Side-chain replacements in a minibinder for a bacterial PKD domain

The target is a bacterial PKD domain-containing protein.

Target sequence: MPGKVEILAIPRKGMGPMDVQFEAIVTELQGTIRFRWHFGDGEESCDKVPPPHLYQAGQYSVVLEAVDVSGRRYTASIGIDAASPG

Starting binder: SLPLNFYSVQINMPVEIGEKLKKFLEKKFKGVKVEMHAKPFQGQVAVLHSVLGRISFKDLEKAVRDFIKKELPNEDVDEALQDLSGDDEND

Nothing here was measured in a lab: all structures and outcomes are computed predictions.

Q: Binder H37, on strand 2, rests against target I25. What does H37→R do?

A: Predicted affinity decreases sharply, and the model cannot place the binder with confidence. A flexible, charged chain may cover the nonpolar I25 less well than a ring does.

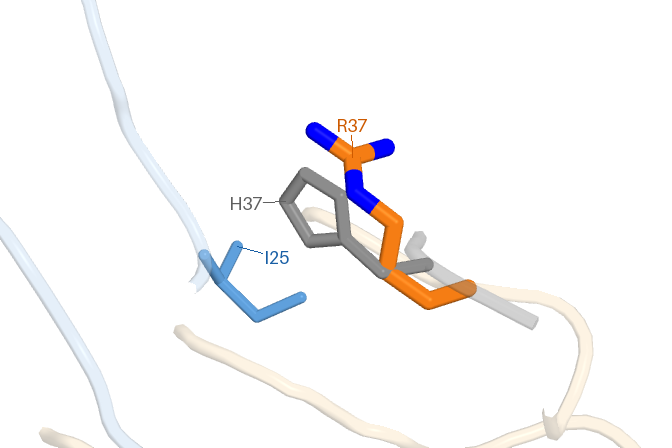
H37→R overlaid on the earlier pose near target I25, with the old side chain gray, the new one orange and target residues blue. Here and below, any dashes link polar atoms that lie close in one sampled model; only those that persist from model to model count as bonds in the text.

Q: Binder Q10, on strand 1, meets target L8, while F41, on strand 2, covers target I10 and Q21. How do Q10→M and F41→V fare together?

A: The variant is a poorer predicted binder, with no reliable pose. Valine may be too small to replace the ring, but either replacement could be responsible.

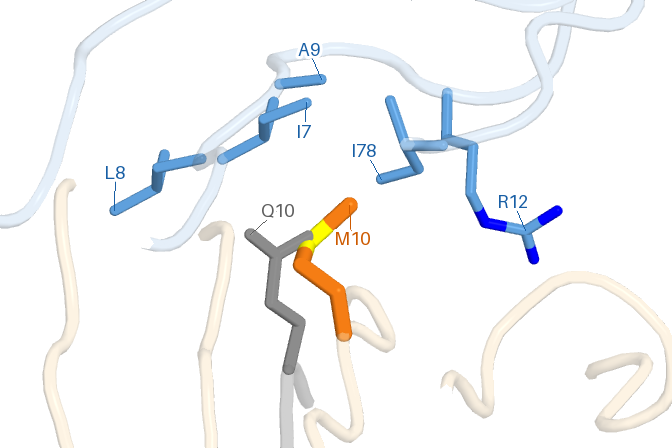
Q10→M with target I7, L8, A9, R12 and I78.

Q: Binder E35, on strand 2, lies near the like-charged target E28, and L52, on strand 3, contacts target M1 and P2. What about E35→I with L52→H?

A: The pair is expected to hurt badly, and the binder's placement becomes uncertain. Any relief of charge repulsion may be outweighed by losing leucine's nonpolar contact, though the two effects cannot be separated.

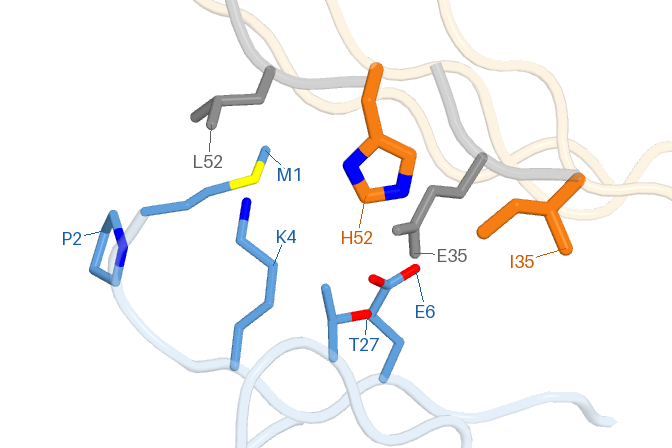
L52→H and E35→I with target M1, P2, K4, E6 and T27.

Q: Binder F6, on strand 1, lies against target K4 and E6, and H37 against target I25. What follows from F6→W plus H37→W?

A: Predicted affinity increases greatly, and this becomes the working design. W6 spans target P2, K4 and T27, while W37 stays on I25. Binder K33 gains a salt bridge to target E28, K39 reaches Q21, and F41 reaches D19. The broader rings plausibly bury more surface, though this variant cannot divide the credit.

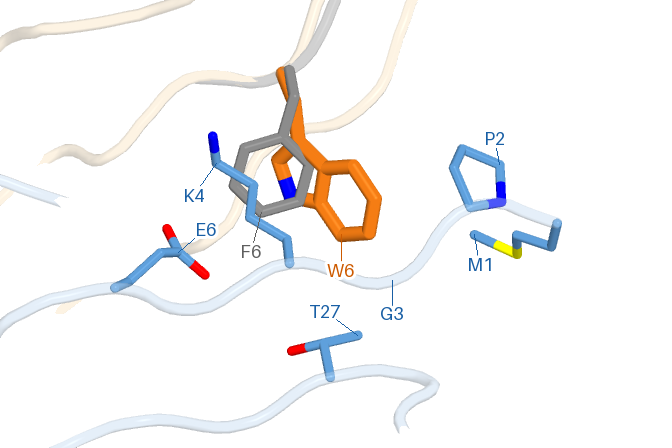
F6→W with target M1, P2, G3, K4, E6 and T27.

Q: Binder W37 sits on target I25, and F41 now touches target I10, P11, D19, V20, Q21 and P52. How does W37→Y with F41→W compare?

A: It is a much poorer predicted binder. Y37 keeps I25, but W41 retains only I10, P11 and Q21. Binder K33 loses its salt bridge, and K39 its packing against target E23. Tryptophan may fit poorly at 41, or the smaller ring at 37 may be at fault.

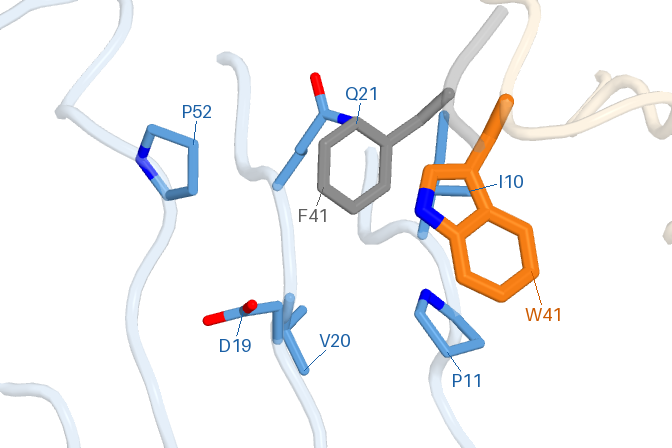
F41→W with target I10, P11, D19, V20, Q21 and P52.

Q: Binder S8, on strand 1, hydrogen-bonds to target E6, and loop residue Q42 grazes target D19. What happens with S8→H and Q42→R?

A: They are predicted to destabilize the complex severely, and no dependable pose emerges. Histidine may crowd a spot suited to a small hydroxyl, although arginine's part is unknown.

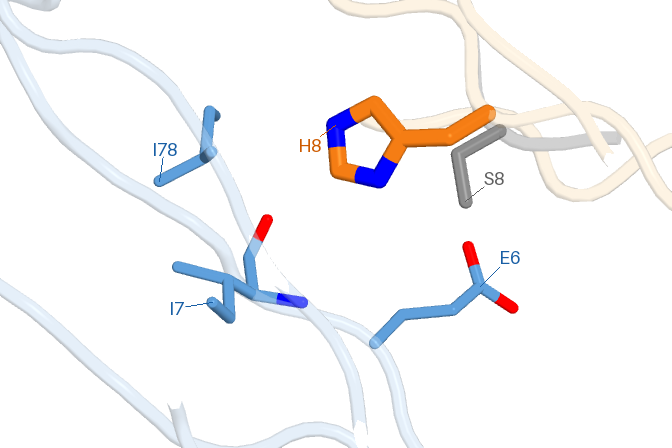
S8→H with target E6, I7 and I78.

Q: Binder Q82, on strand 4, makes a backbone hydrogen bond with target R12. What is the effect of Q82→S?

A: Predicted affinity falls steeply. S82 only brushes R12, and although binder L48 and E79 gain contacts, K33, K39 and F41 each lose one. Serine has the same backbone, so glutamine's side chain may help hold the geometry for that bond.

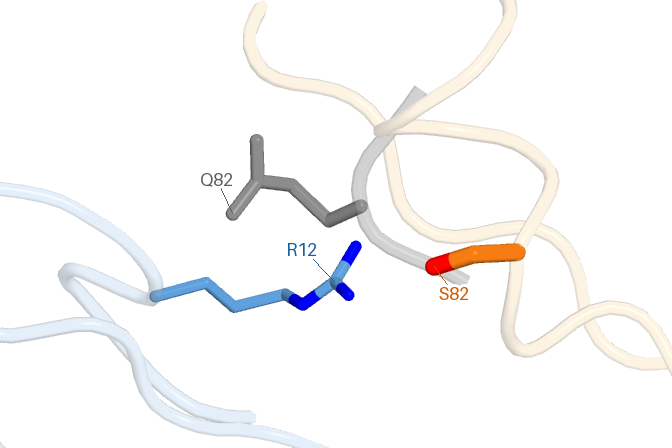
Q82→S near target R12, with the old binder overlaid on the new pose.

Q: Binder W6 covers target P2, K4 and T27. What if W6→F restores the starting residue?

A: This is expected to hurt considerably. F6 contacts target M1, K4 and E6 instead, and the contacts that binder K33, K39 and F41 gained with the two tryptophans disappear. Since W37 remains, this isolates a contribution from W6, whose larger ring seems to seat the whole binder.

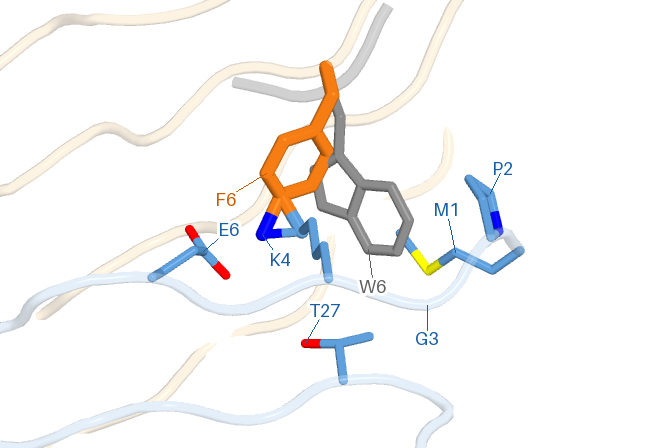
W6→F with target M1, P2, G3, K4, E6 and T27.

Q: At the same site over target P2, K4 and T27, how does the binder take W6→Q?

A: It becomes a far poorer predicted binder. Q6 reaches only K4, while binder K33 loses target E28 and F41 loses V20. A slim polar chain probably cannot replace the flat face of tryptophan.

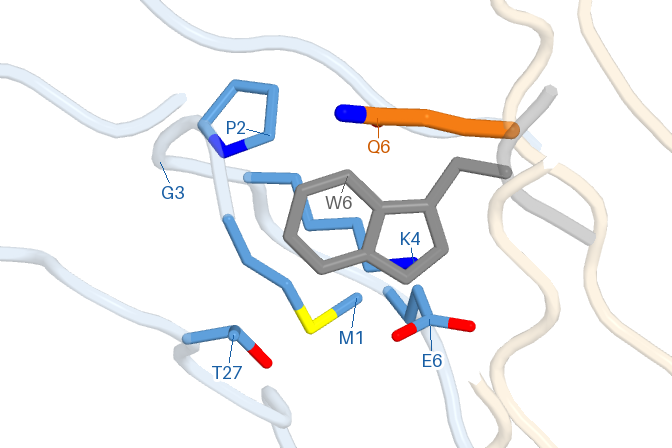
W6→Q with target M1, P2, G3, K4, E6 and T27.

Q: Binder S50, on strand 3, also hydrogen-bonds to target E6. What does S50→K bring?

A: A large decrease in predicted affinity. K50 merely skims target E6 and I25, binder S8 and L48 lose their hold on E6, and K33 loses its salt bridge. Despite its complementary charge, lysine is probably too long for this close arrangement.

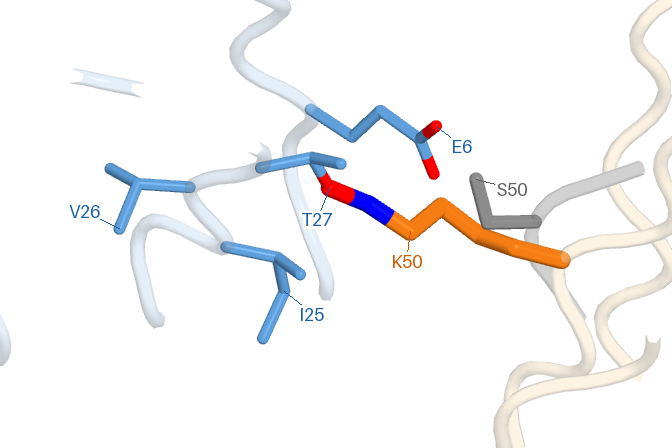
S50→K with target E6, I25, V26 and T27.

Q: On binder strand 2, K33 pairs with target E28, while K39 pairs with target E23 and lies along L8 and Q21. What comes of K33→R with K39→D?

A: The complex is predicted to be strongly destabilized, and the pose is unresolved. Arginine keeps the positive charge, whereas aspartate would face the negative E23, making K39→D the likelier, though unproven, cause.

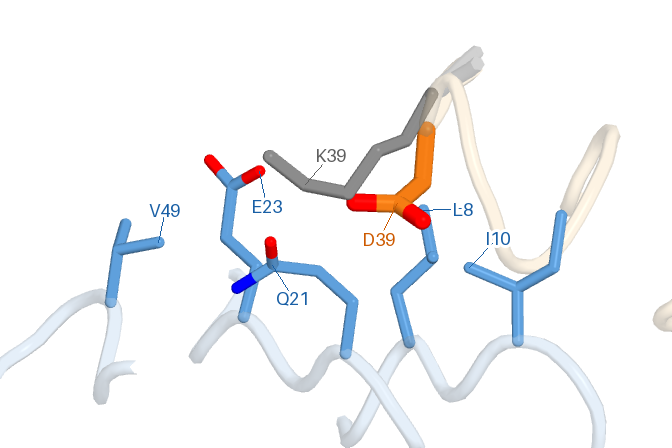
K39→D overlaid on the earlier pose, with target L8, I10, Q21, E23 and V49.

Q: Binder Y7, on strand 1, has only a glancing contact with target E6. How does Y7→H turn out?

A: Predicted affinity drops markedly. H7 is just as peripheral, and binder W6 and D83 gain contacts while K39 and F41 lose some. Its own contacts do not explain the result; tyrosine may support the binder's fold.

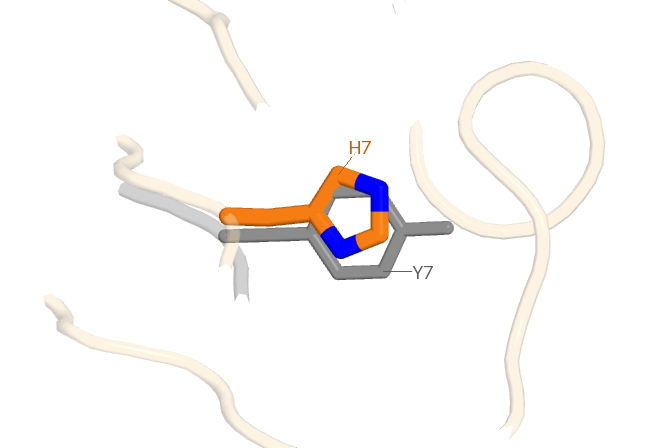
Y7→H, with no target residue near enough to draw.

Q: Binder D83, on strand 4, sits against target I78. What does D83→E change?

A: It is expected to hurt. E83 trades the I78 contact for a salt bridge with target R12. An exposed charge pair may be worth less than the shorter side chain's snug fit.

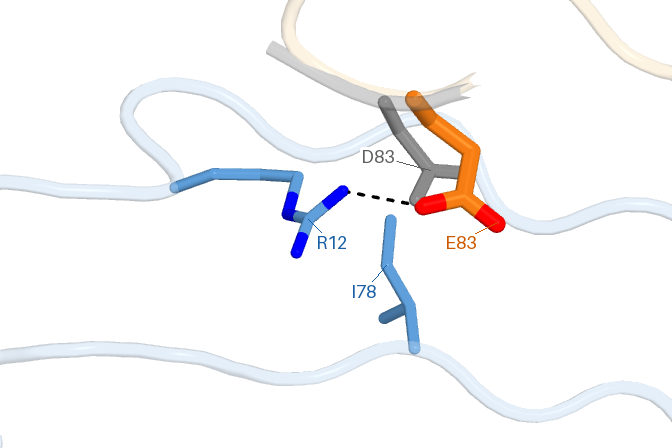
D83→E with target R12 and I78.

Q: Binder L48, on strand 3, nestles against target E6 and L8. What about L48→F?

A: The variant is a much poorer predicted binder and has no trustworthy pose. The rigid ring may be too bulky for the space leucine fills.

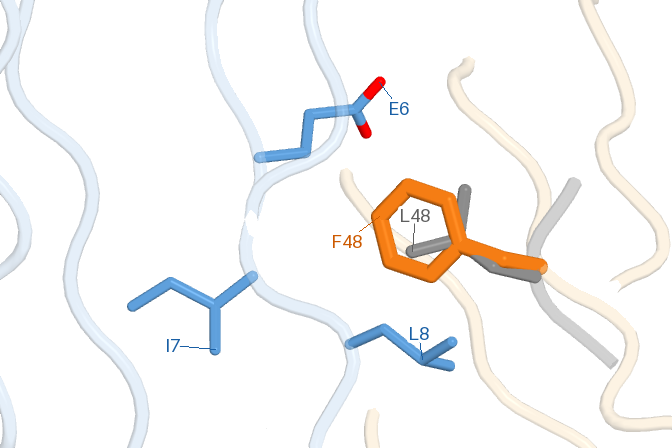
L48→F with target E6, I7 and L8.

Q: Binder L52 now touches target M1 only lightly. How does L52→I compare?

A: Predicted affinity decreases substantially. I52 makes no lasting target contact, and binder K33, K39 and F41 lose contacts while W6, L48 and E79 gain others. Branching nearer the backbone may shift the binder, but so light a contact hardly explains so large an effect.

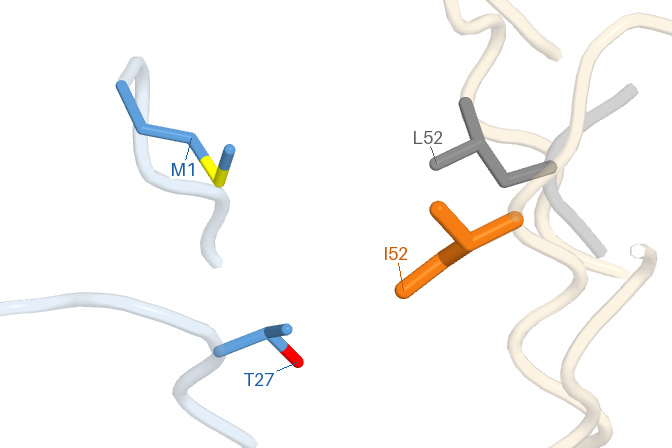
L52→I with target M1 and T27.

Q: Returning to binder W6 on target P2, K4 and T27, what does W6→L do?

A: It is expected to hurt greatly, leaving the binder's position in doubt. Together with phenylalanine and glutamine, this suggests that the site needs tryptophan's breadth, and that nonpolar character alone is insufficient.

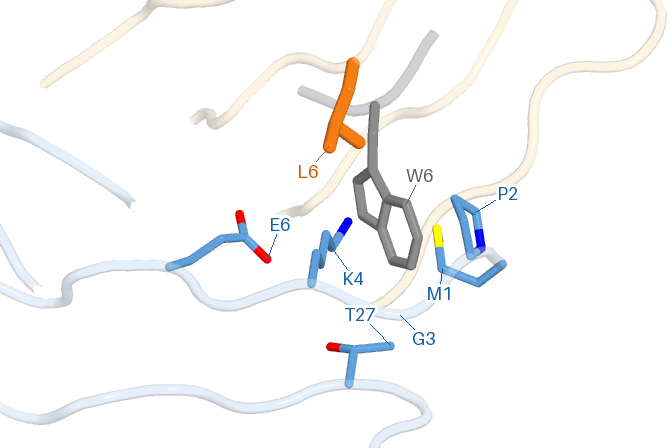
W6→L with target M1, P2, G3, K4, E6 and T27.

Q: In the working design, binder Q10 hydrogen-bonds to the backbone of target I7 and A9. What is the result of Q10→L?

A: It is predicted to stabilize the complex and is carried forward. L10 lightly touches target L8, A9 and I78. Binder L48 gains target I25 and Q82 settles against R12, while F41 loses P11. Leucine may suit these nonpolar neighbors without the cost of burying an amide. The earlier methionine came paired with F41→V, so it does not test this idea.

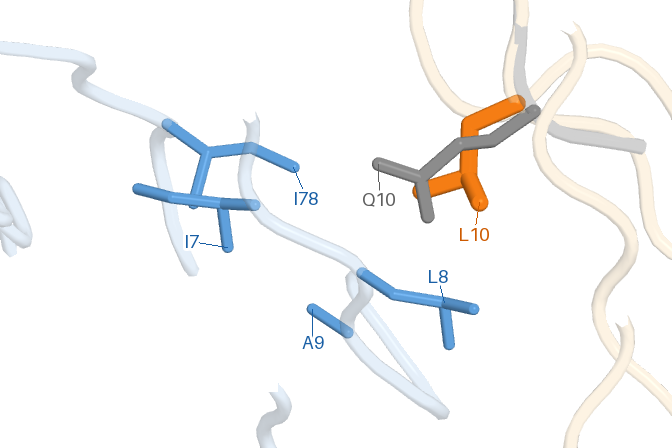
Q10→L with target I7, L8, A9 and I78.

The best design overall carries F6→W, Q10→L and H37→W. It is a far better predicted binder than the start, with a confidently modelled interface.

Final binder: SLPLNWYSVLINMPVEIGEKLKKFLEKKFKGVKVEMWAKPFQGQVAVLHSVLGRISFKDLEKAVRDFIKKELPNEDVDEALQDLSGDDEND

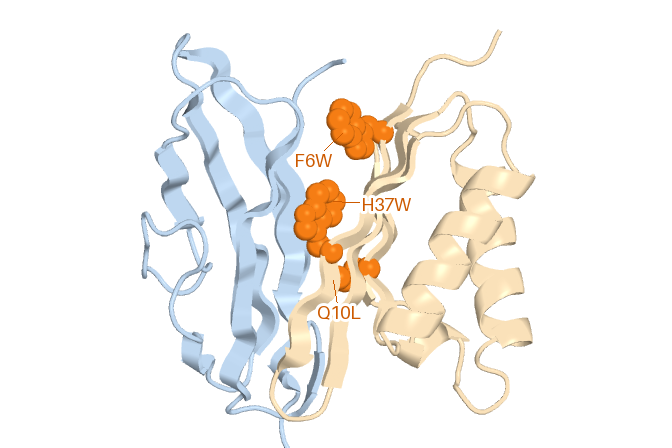
The final complex, with the target pale blue, the binder pale orange and side chains that differ from the start as orange spheres.

For this target, the predictions favor large rings at well-matched sites: binder W6 over target P2, K4 and T27, and F41 over target I10, D19, V20, Q21 and P52. Binder W37 covers target I25, though its own benefit is never isolated. They favor leucine at binder 10, 48 and 52, near target A9, L8 and M1 respectively.

Among polar contacts, they favor small hydroxyls at binder 8 and 50 for target E6, a lysine at 39 for target E23, Q82 for target R12, and the short D83 against target I78. The evidence for S8, K39 and F41 comes from paired replacements and is less certain. Binder K33's salt bridge appears dispensable, since the best design lacks it.

The predictions argue against smaller residues at binder 6, arginine at 37, extra bulk at 48 or 50, and length added just to make a salt bridge. They also advise keeping binder Y7 and L52, however little target these touch.